A nanobody against a putative pterin-4-alpha-carbinolamine dehydratase

The surface covered by this nanobody consisted mainly of β-strands and adjoining loops, where hydrophobic side chains lay among charged ones. It belonged to a putative pterin-4-alpha-carbinolamine dehydratase from Ephemeroptericola cinctiostellae. Every structure and every verdict on binding came from computation, and none from measurement.

Target sequence: MVDVSDELKNSVECLSGWDHDVLFSMIHKTFVFKNFNQAFGFMTRVALYAEQVNHHPDWRNAWNTVHVILTTVDVGGLTIKDVAMAEFMDGVHSQIQAF

Starting nanobody: DVQLQASGGGSVQAGGSLRLSCVASQNIFDFLVMGWYRQVPGSQRERVALIMLASTYYAGSVEGRFTISRDNAKNSIYLQMNNLKPEDSAVYYCRALKGKGYWGQGTQVTVSS

Predicted structure:
Amino acid sequence: MVDVSDELKNSVECLSGWDHDVLFSMIHKTFVFKNFNQAFGFMTRVALYAEQVNHHPDWRNAWNTVHVILTTVDVGGLTIKDVAMAEFMDGVHSQIQAF
Amino acid sequence: DVQLQASGGGSVQAGGSLRLSCVASQNIFDFLVMGWYRQVPGSQRERVALIMLASTYYAGSVEGRFTISRDNAKNSIYLQMNNLKPEDSAVYYCRALKGKGYWGQGTQVTVSS
């Protein structure tokens, strides 16, 4: 049986474009869009998912840019929910960029 | 490069209070995370409190007693430490994330029973 800690580490390493800060126990990424409409649309789609899974990013938007931090506060570190959220965000970002 | 200067340590009796300050050499509005760690000799640094873009985190051992805050105008974060206990004695370090992580120098907190 694979250790949950090792499985989590592998999942984090497979994320593209996310930076992992081990000491703060979080991952982070900055998303840049063509305009505010795309950035806000990204955040709106992510927000619906976040409510569905009861897991929310720590993030900030200014104009066409969204800064994201993912961590699980009640655990004090990363969990599979953070990885799932990162994958969802990457998927939404990719869909918006395709149009 | 970012330079961080921590201060405000000292000696107090159990039950007392101290306020630590950490001043950055750059505008902290753009920092993703800042926080406080502490270290007892012979141990690794442990995370005490973080202030993120929209939220904060506290270690269970300090929750309810310590409060982290930031003042962007002074490029500073603070750690208000109330109801101090001897086990809070340590060297306290601030850390910030802007692209990469930066450490400040430590400030000694000593709590006597």

Residues are numbered sequentially along each chain, without an antibody numbering scheme. Each round was compared with the baseline, meaning the best design up to that point.

1. Glycine in place of the binder's Ser55, introduced into the starting design, shifted predicted binding sharply for the worse. This CDR2 serine had hydrogen-bonded to target Asp58 through both backbone and side chain, whereas the mutant could not be docked reliably. Losing the hydroxyl and loosening the backbone may both have contributed.

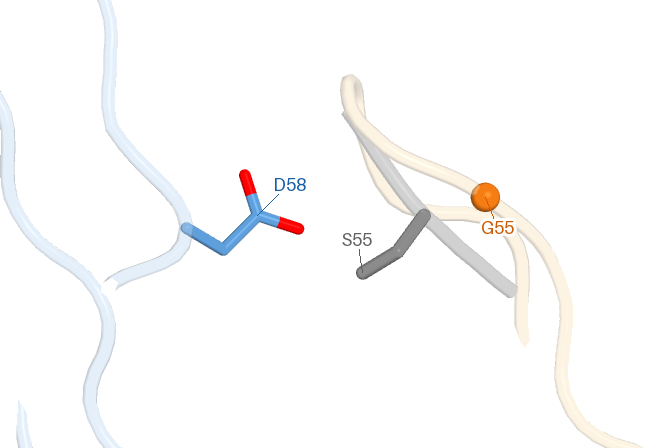
Glycine in place of Ser55 near target Asp58, with the old side chain gray, the new residue orange and the target blue. Only one of the repeated predictions is pictured each time, with dashes for its possible hydrogen bonds; the discussion ignores those that don't recur across predictions.

2. The predicted change for tryptophan in place of the binder's Arg95, in CDR3, was a decrease in binding. Arginine had formed a salt bridge with target Asp21 and rested against Leu23 and Phe24. Tryptophan touched target Asp21 and Met26 but offered no charge, and the binder moved, separating its Phe29 from target Arg60.

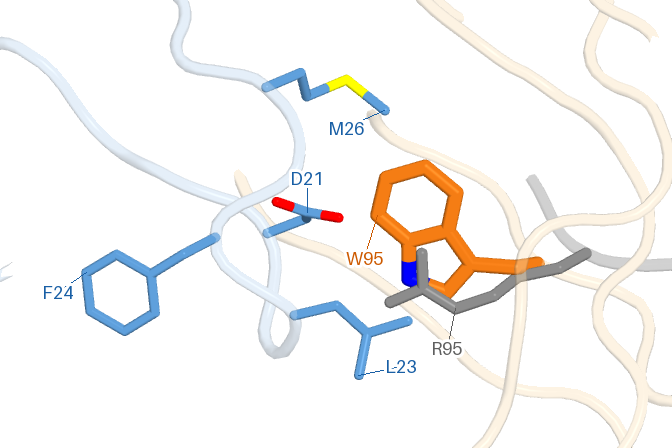
Tryptophan in place of Arg95, with target Asp21, Leu23, Phe24 and Met26.

3. The verdict on histidine in place of the binder's Tyr57 was essentially unaffected predicted binding, so tyrosine stayed. This CDR2 position gave up target Gly76 to lie against Val73 and hydrogen-bond to its backbone, apparently an even trade.

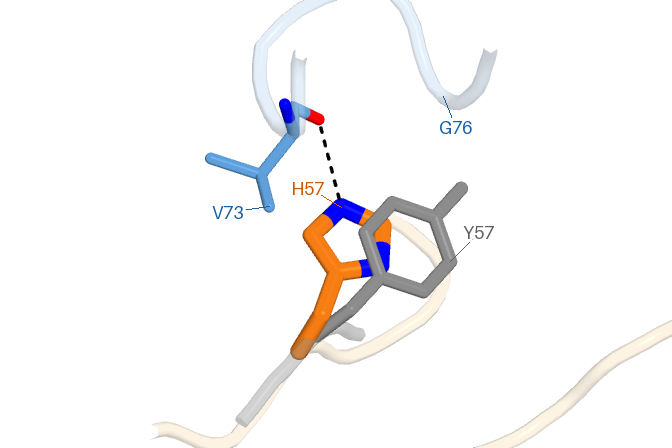
Histidine in place of Tyr57, with target Val73 and Gly76.

4. Valine in place of Leu32 and tryptophan in place of Ser55, added together to the baseline, moved predicted binding far downward. Leu32, in CDR1, had touched target His28 and His67, and Ser55 had bonded to target Asp58. No dependable arrangement emerged, and the two mutations' effects could not be separated.

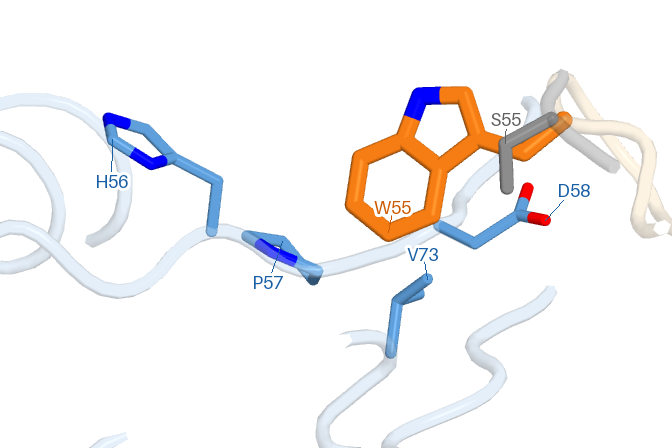
Tryptophan in place of Ser55, with target His56, Pro57, Asp58 and Val73.

5. For leucine in place of the binder's Val33, in CDR1, computed binding decreased. Leucine kept valine's contacts with target Phe24 and Met26 and also reached Ile69, but binder Tyr37, Met52 and Tyr57 lost contact with target Leu23, Met26 and Gly76, respectively. The larger side chain probably crowded the interface.

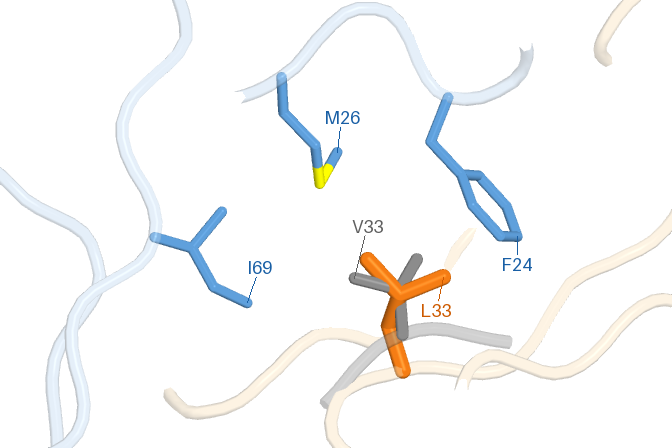
Leucine in place of Val33, with target Phe24, Met26 and Ile69.

6. The bottom line on arginine in place of the binder's Leu53, with leucine in place of Arg95, was much poorer predicted binding. Leu53, in CDR2, had nestled against target Asp58, Trp59, Arg60, His67 and Ile69, but the double mutant found no convincing placement. A positive charge near target Arg60, or the loss of one beside Asp21, could have been responsible.

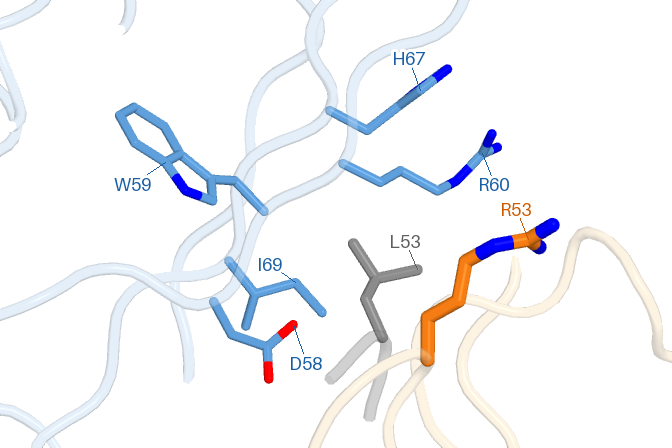
Arginine in place of Leu53, with target Asp58, Trp59, Arg60, His67 and Ile69.

7. Lysine in place of Arg95, set into the baseline, shifted predicted binding steeply downward. Although the charge was conserved, no trustworthy complex was obtained. Arginine's longer reach and flat guanidinium group may have been needed to meet target Asp21 while lying against Leu23 and Phe24.

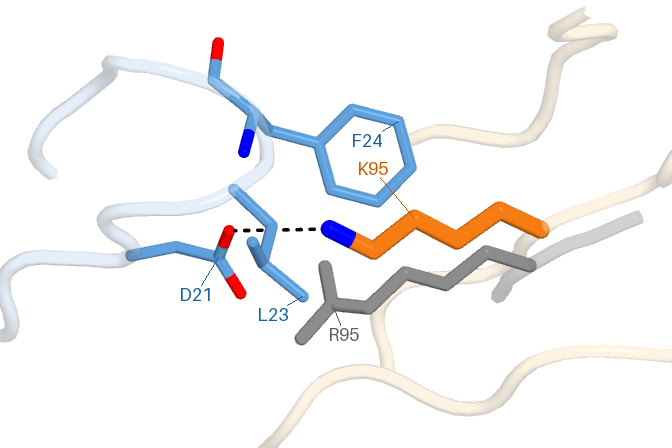
Lysine in place of Arg95, with target Asp21, Leu23 and Phe24.

8. The predicted change for asparagine in place of the binder's Ser55, with tryptophan in place of Tyr57, was an increase in binding, and both entered the baseline. Asparagine preserved the hydrogen bonds to target Asp58 and added packing against it. Tryptophan retained target Gly76 while also touching Val73 and bonding to its backbone. Either mutation, or both, could have supplied the gain.

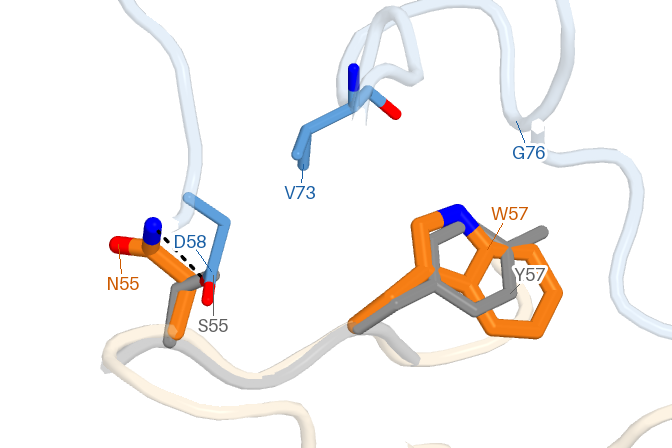
Asparagine in place of Ser55 and tryptophan in place of Tyr57, with target Asp58, Val73 and Gly76.

9. The verdict on valine in place of the binder's Thr56 was little change in predicted binding, and it was not kept. This CDR2 threonine had only grazed target Val73, and valine made no lasting contact, so little seemed to be at stake.

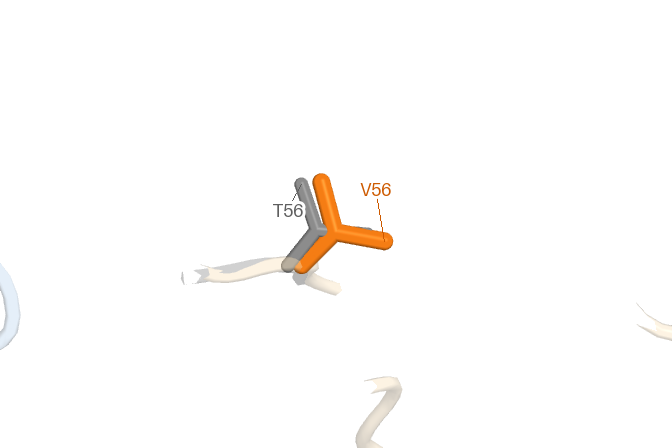
Valine in place of Thr56, with no target residue near enough to be drawn.

10. Lysine in place of Arg95, tried in the updated baseline, again shifted predicted binding far for the worse. Where arginine had paired with target Asp21, lysine gave no reliable docking. The revised CDR2 evidently could not compensate.

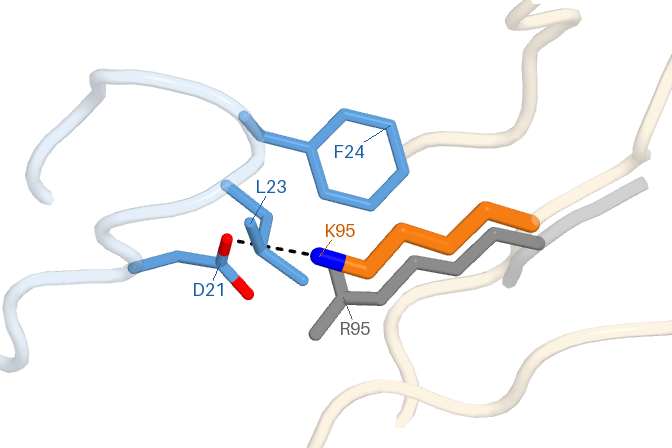
Lysine in place of Arg95, beside target Asp21, Leu23 and Phe24.

11. For phenylalanine in place of the binder's Leu53, predicted binding increased, and the mutation was carried forward. The backbone hydrogen bond to target Asp58 survived, as did packing against Trp59, Arg60, His67 and Ile69. Phenylalanine also pressed against Asp58, and binder Met52 reached target Thr71. A broad aromatic ring probably filled this site more fully than leucine had.

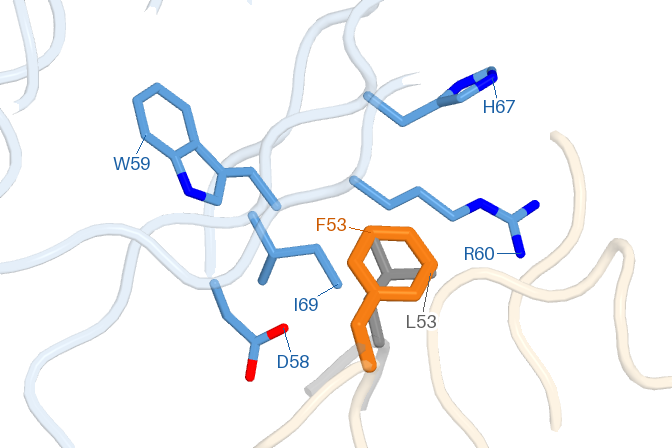
Phenylalanine in place of Leu53, with target Asp58, Trp59, Arg60, His67 and Ile69.

12. The upshot of valine in place of the binder's Ala54, in CDR2, was about the same predicted binding, and alanine remained. Both residues bonded to target Asp58 through the backbone, which plausibly made the side chain unimportant.

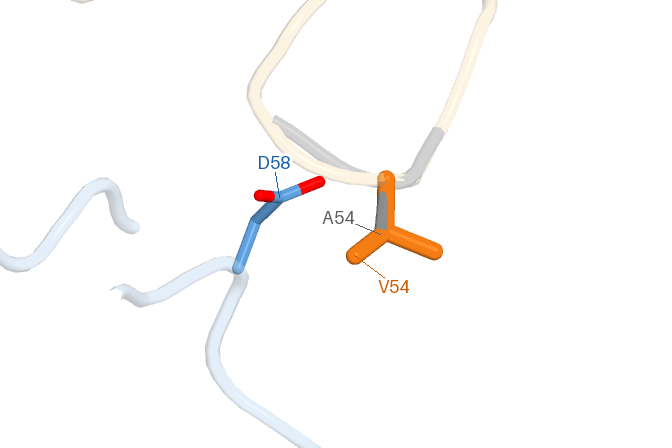
Valine in place of Ala54, with target Asp58.

13. Leucine in place of Met52, put into the baseline's CDR2, shifted predicted binding unfavorably. It held on to target Met26 and Ile69 but exchanged Thr71 for Asp58. Methionine's flexible, unbranched chain may have followed this surface more closely.

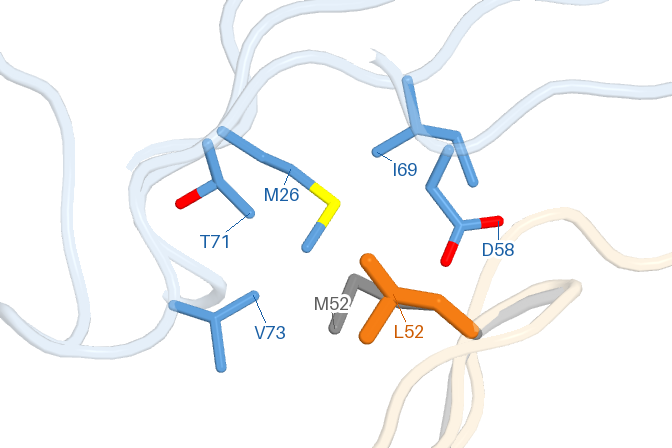
Leucine in place of Met52, with target Met26, Asp58, Ile69, Thr71 and Val73.

14. The computed change for alanine in place of the binder's Leu32 was a large decrease in binding. Leucine had leaned on target His28, whereas alanine touched Ile69 instead, and binder Met52 lost target Thr71. A methyl group was probably too short to cover the histidine.

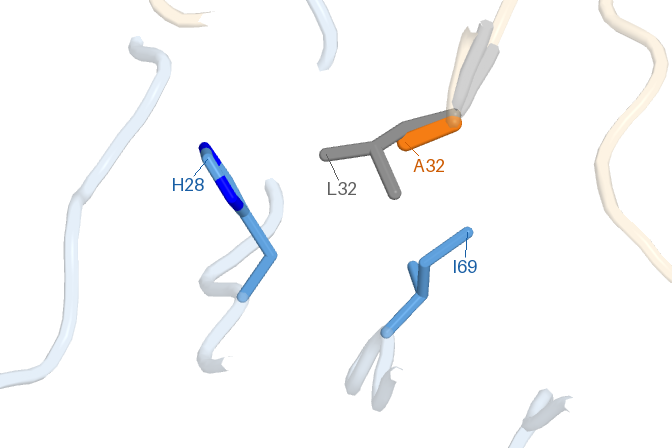
Alanine in place of Leu32, with target His28 and Ile69.

15. The bottom line on serine in place of the binder's Arg95 was poorer predicted binding. Serine still touched target Phe24, but the Asp21 salt bridge and Leu23 contact vanished, and binder Tyr37 came away from Phe24. A short, neutral residue apparently replaced neither arginine's charge nor its reach.

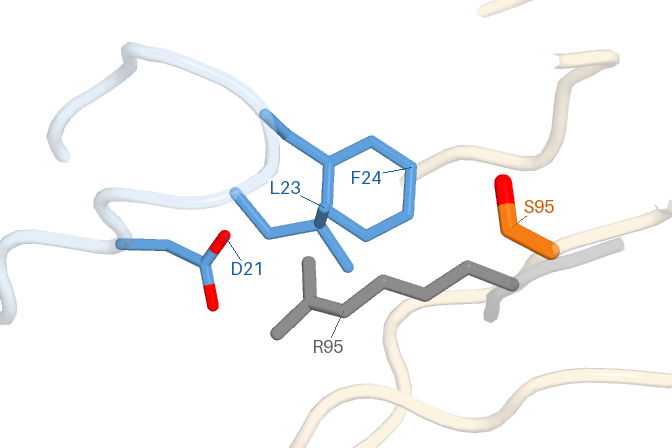
Serine in place of Arg95, with target Asp21, Leu23 and Phe24.

16. Alanine in place of Val33, introduced into the baseline, shifted predicted binding favorably and was retained. Alanine still met target Phe24 and Met26. Binder Leu50 now reached Met26, and binder Arg47 bonded to the backbone of target Leu23, although binder Tyr37 stopped packing against that leucine. Together with round 5, this suggested that a small residue here let its neighbors settle closer.

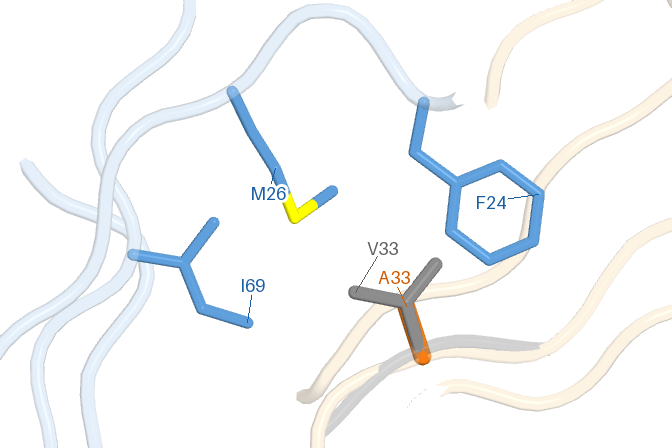
Alanine in place of Val33, with target Phe24, Met26 and Ile69.

17. For asparagine in place of the binder's Gly35, in CDR1, predicted binding fell greatly. Glycine had scarcely brushed target Phe24. Asparagine lay against it, but binder Tyr37 traded that ring for target Leu23, binder Arg47 lost its bond to Leu23, and binder Leu32 left target Ile69. The space above glycine seemed necessary for the surrounding fit.

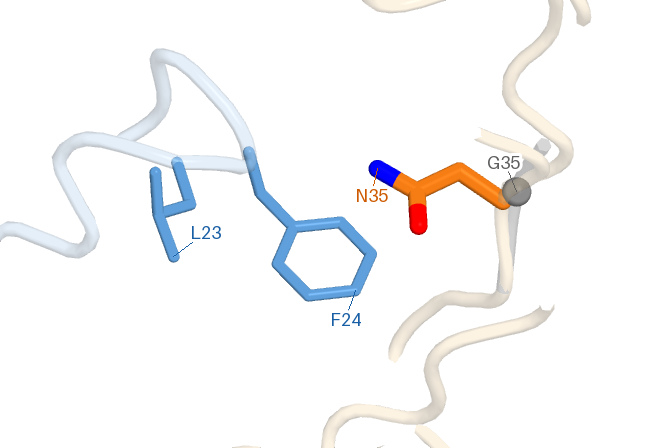
Asparagine in place of Gly35, with target Leu23 and Phe24.

18. The verdict on arginine in place of the binder's Ala54 was virtually unaffected predicted binding, and the baseline stood. The backbone bond to target Asp58 persisted, and the long, charged side chain added no contact, just as valine had added none.

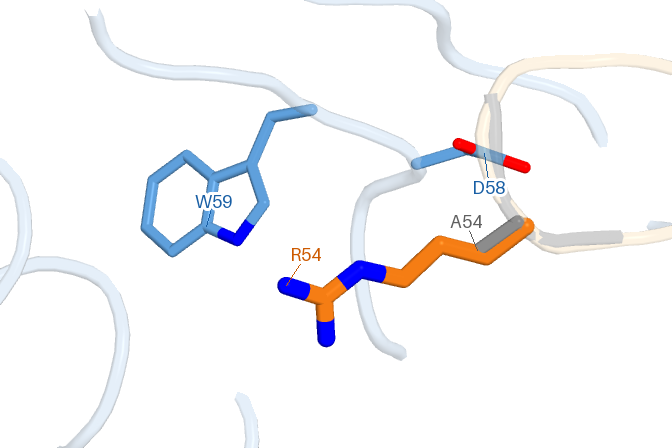
Arginine in place of Ala54, with target Asp58 and Trp59.

19. Phenylalanine in place of Arg95, set into the baseline, shifted predicted binding strongly for the worse. Of arginine's target partners, only Phe24 remained. Binder Ala33, Tyr37 and Arg47 also lost contacts with target Met26, Phe24 and Leu23, respectively, suggesting that the uncharged ring disturbed the whole patch.

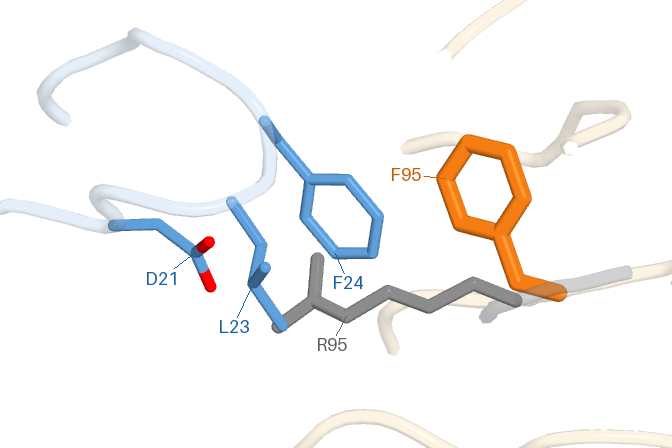
Phenylalanine in place of Arg95, with target Asp21, Leu23 and Phe24.

The best design was the one from round 16, which carried alanine in place of Val33, phenylalanine in place of Leu53, asparagine in place of Ser55 and tryptophan in place of Tyr57. Its interface was modelled with confidence, and its predicted binding was far better than that of the starting nanobody.

Final nanobody: DVQLQASGGGSVQAGGSLRLSCVASQNIFDFLAMGWYRQVPGSQRERVALIMFANTWYAGSVEGRFTISRDNAKNSIYLQMNNLKPEDSAVYYCRALKGKGYWGQGTQVTVSS

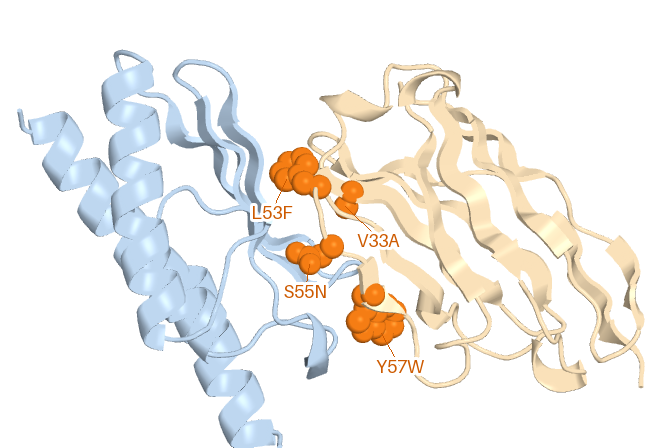
The final complex, with the target pale blue, the binder pale orange and the side chains that differ from the start as orange spheres.

Around target Asp21, Leu23 and Phe24, the predictions favored arginine at binder position 95, where it combined a salt bridge with packing. Lysine, serine, phenylalanine and tryptophan all fared worse. Facing target Phe24 and Met26, they favored small binder residues, Ala33 and Gly35, which apparently left room for the framework's Tyr37, Arg47 and Leu50.

Across the target's strands, they favored substantial hydrophobic side chains: binder Leu32 against His28, binder Met52 across Met26, Ile69 and Thr71, and binder Phe53 beside Trp59, Arg60 and His67. The backbone of binder positions 53 to 55 held target Asp58, and binder Asn55 and Trp57 were favored as a pair, while positions 54 and 56 tolerated the mutations tried without benefit. The changes to avoid in the binder, by these predictions, were replacing Arg95, adding bulk at 33 or 35, trimming Leu32 to alanine, and putting leucine at 52 or glycine at 55.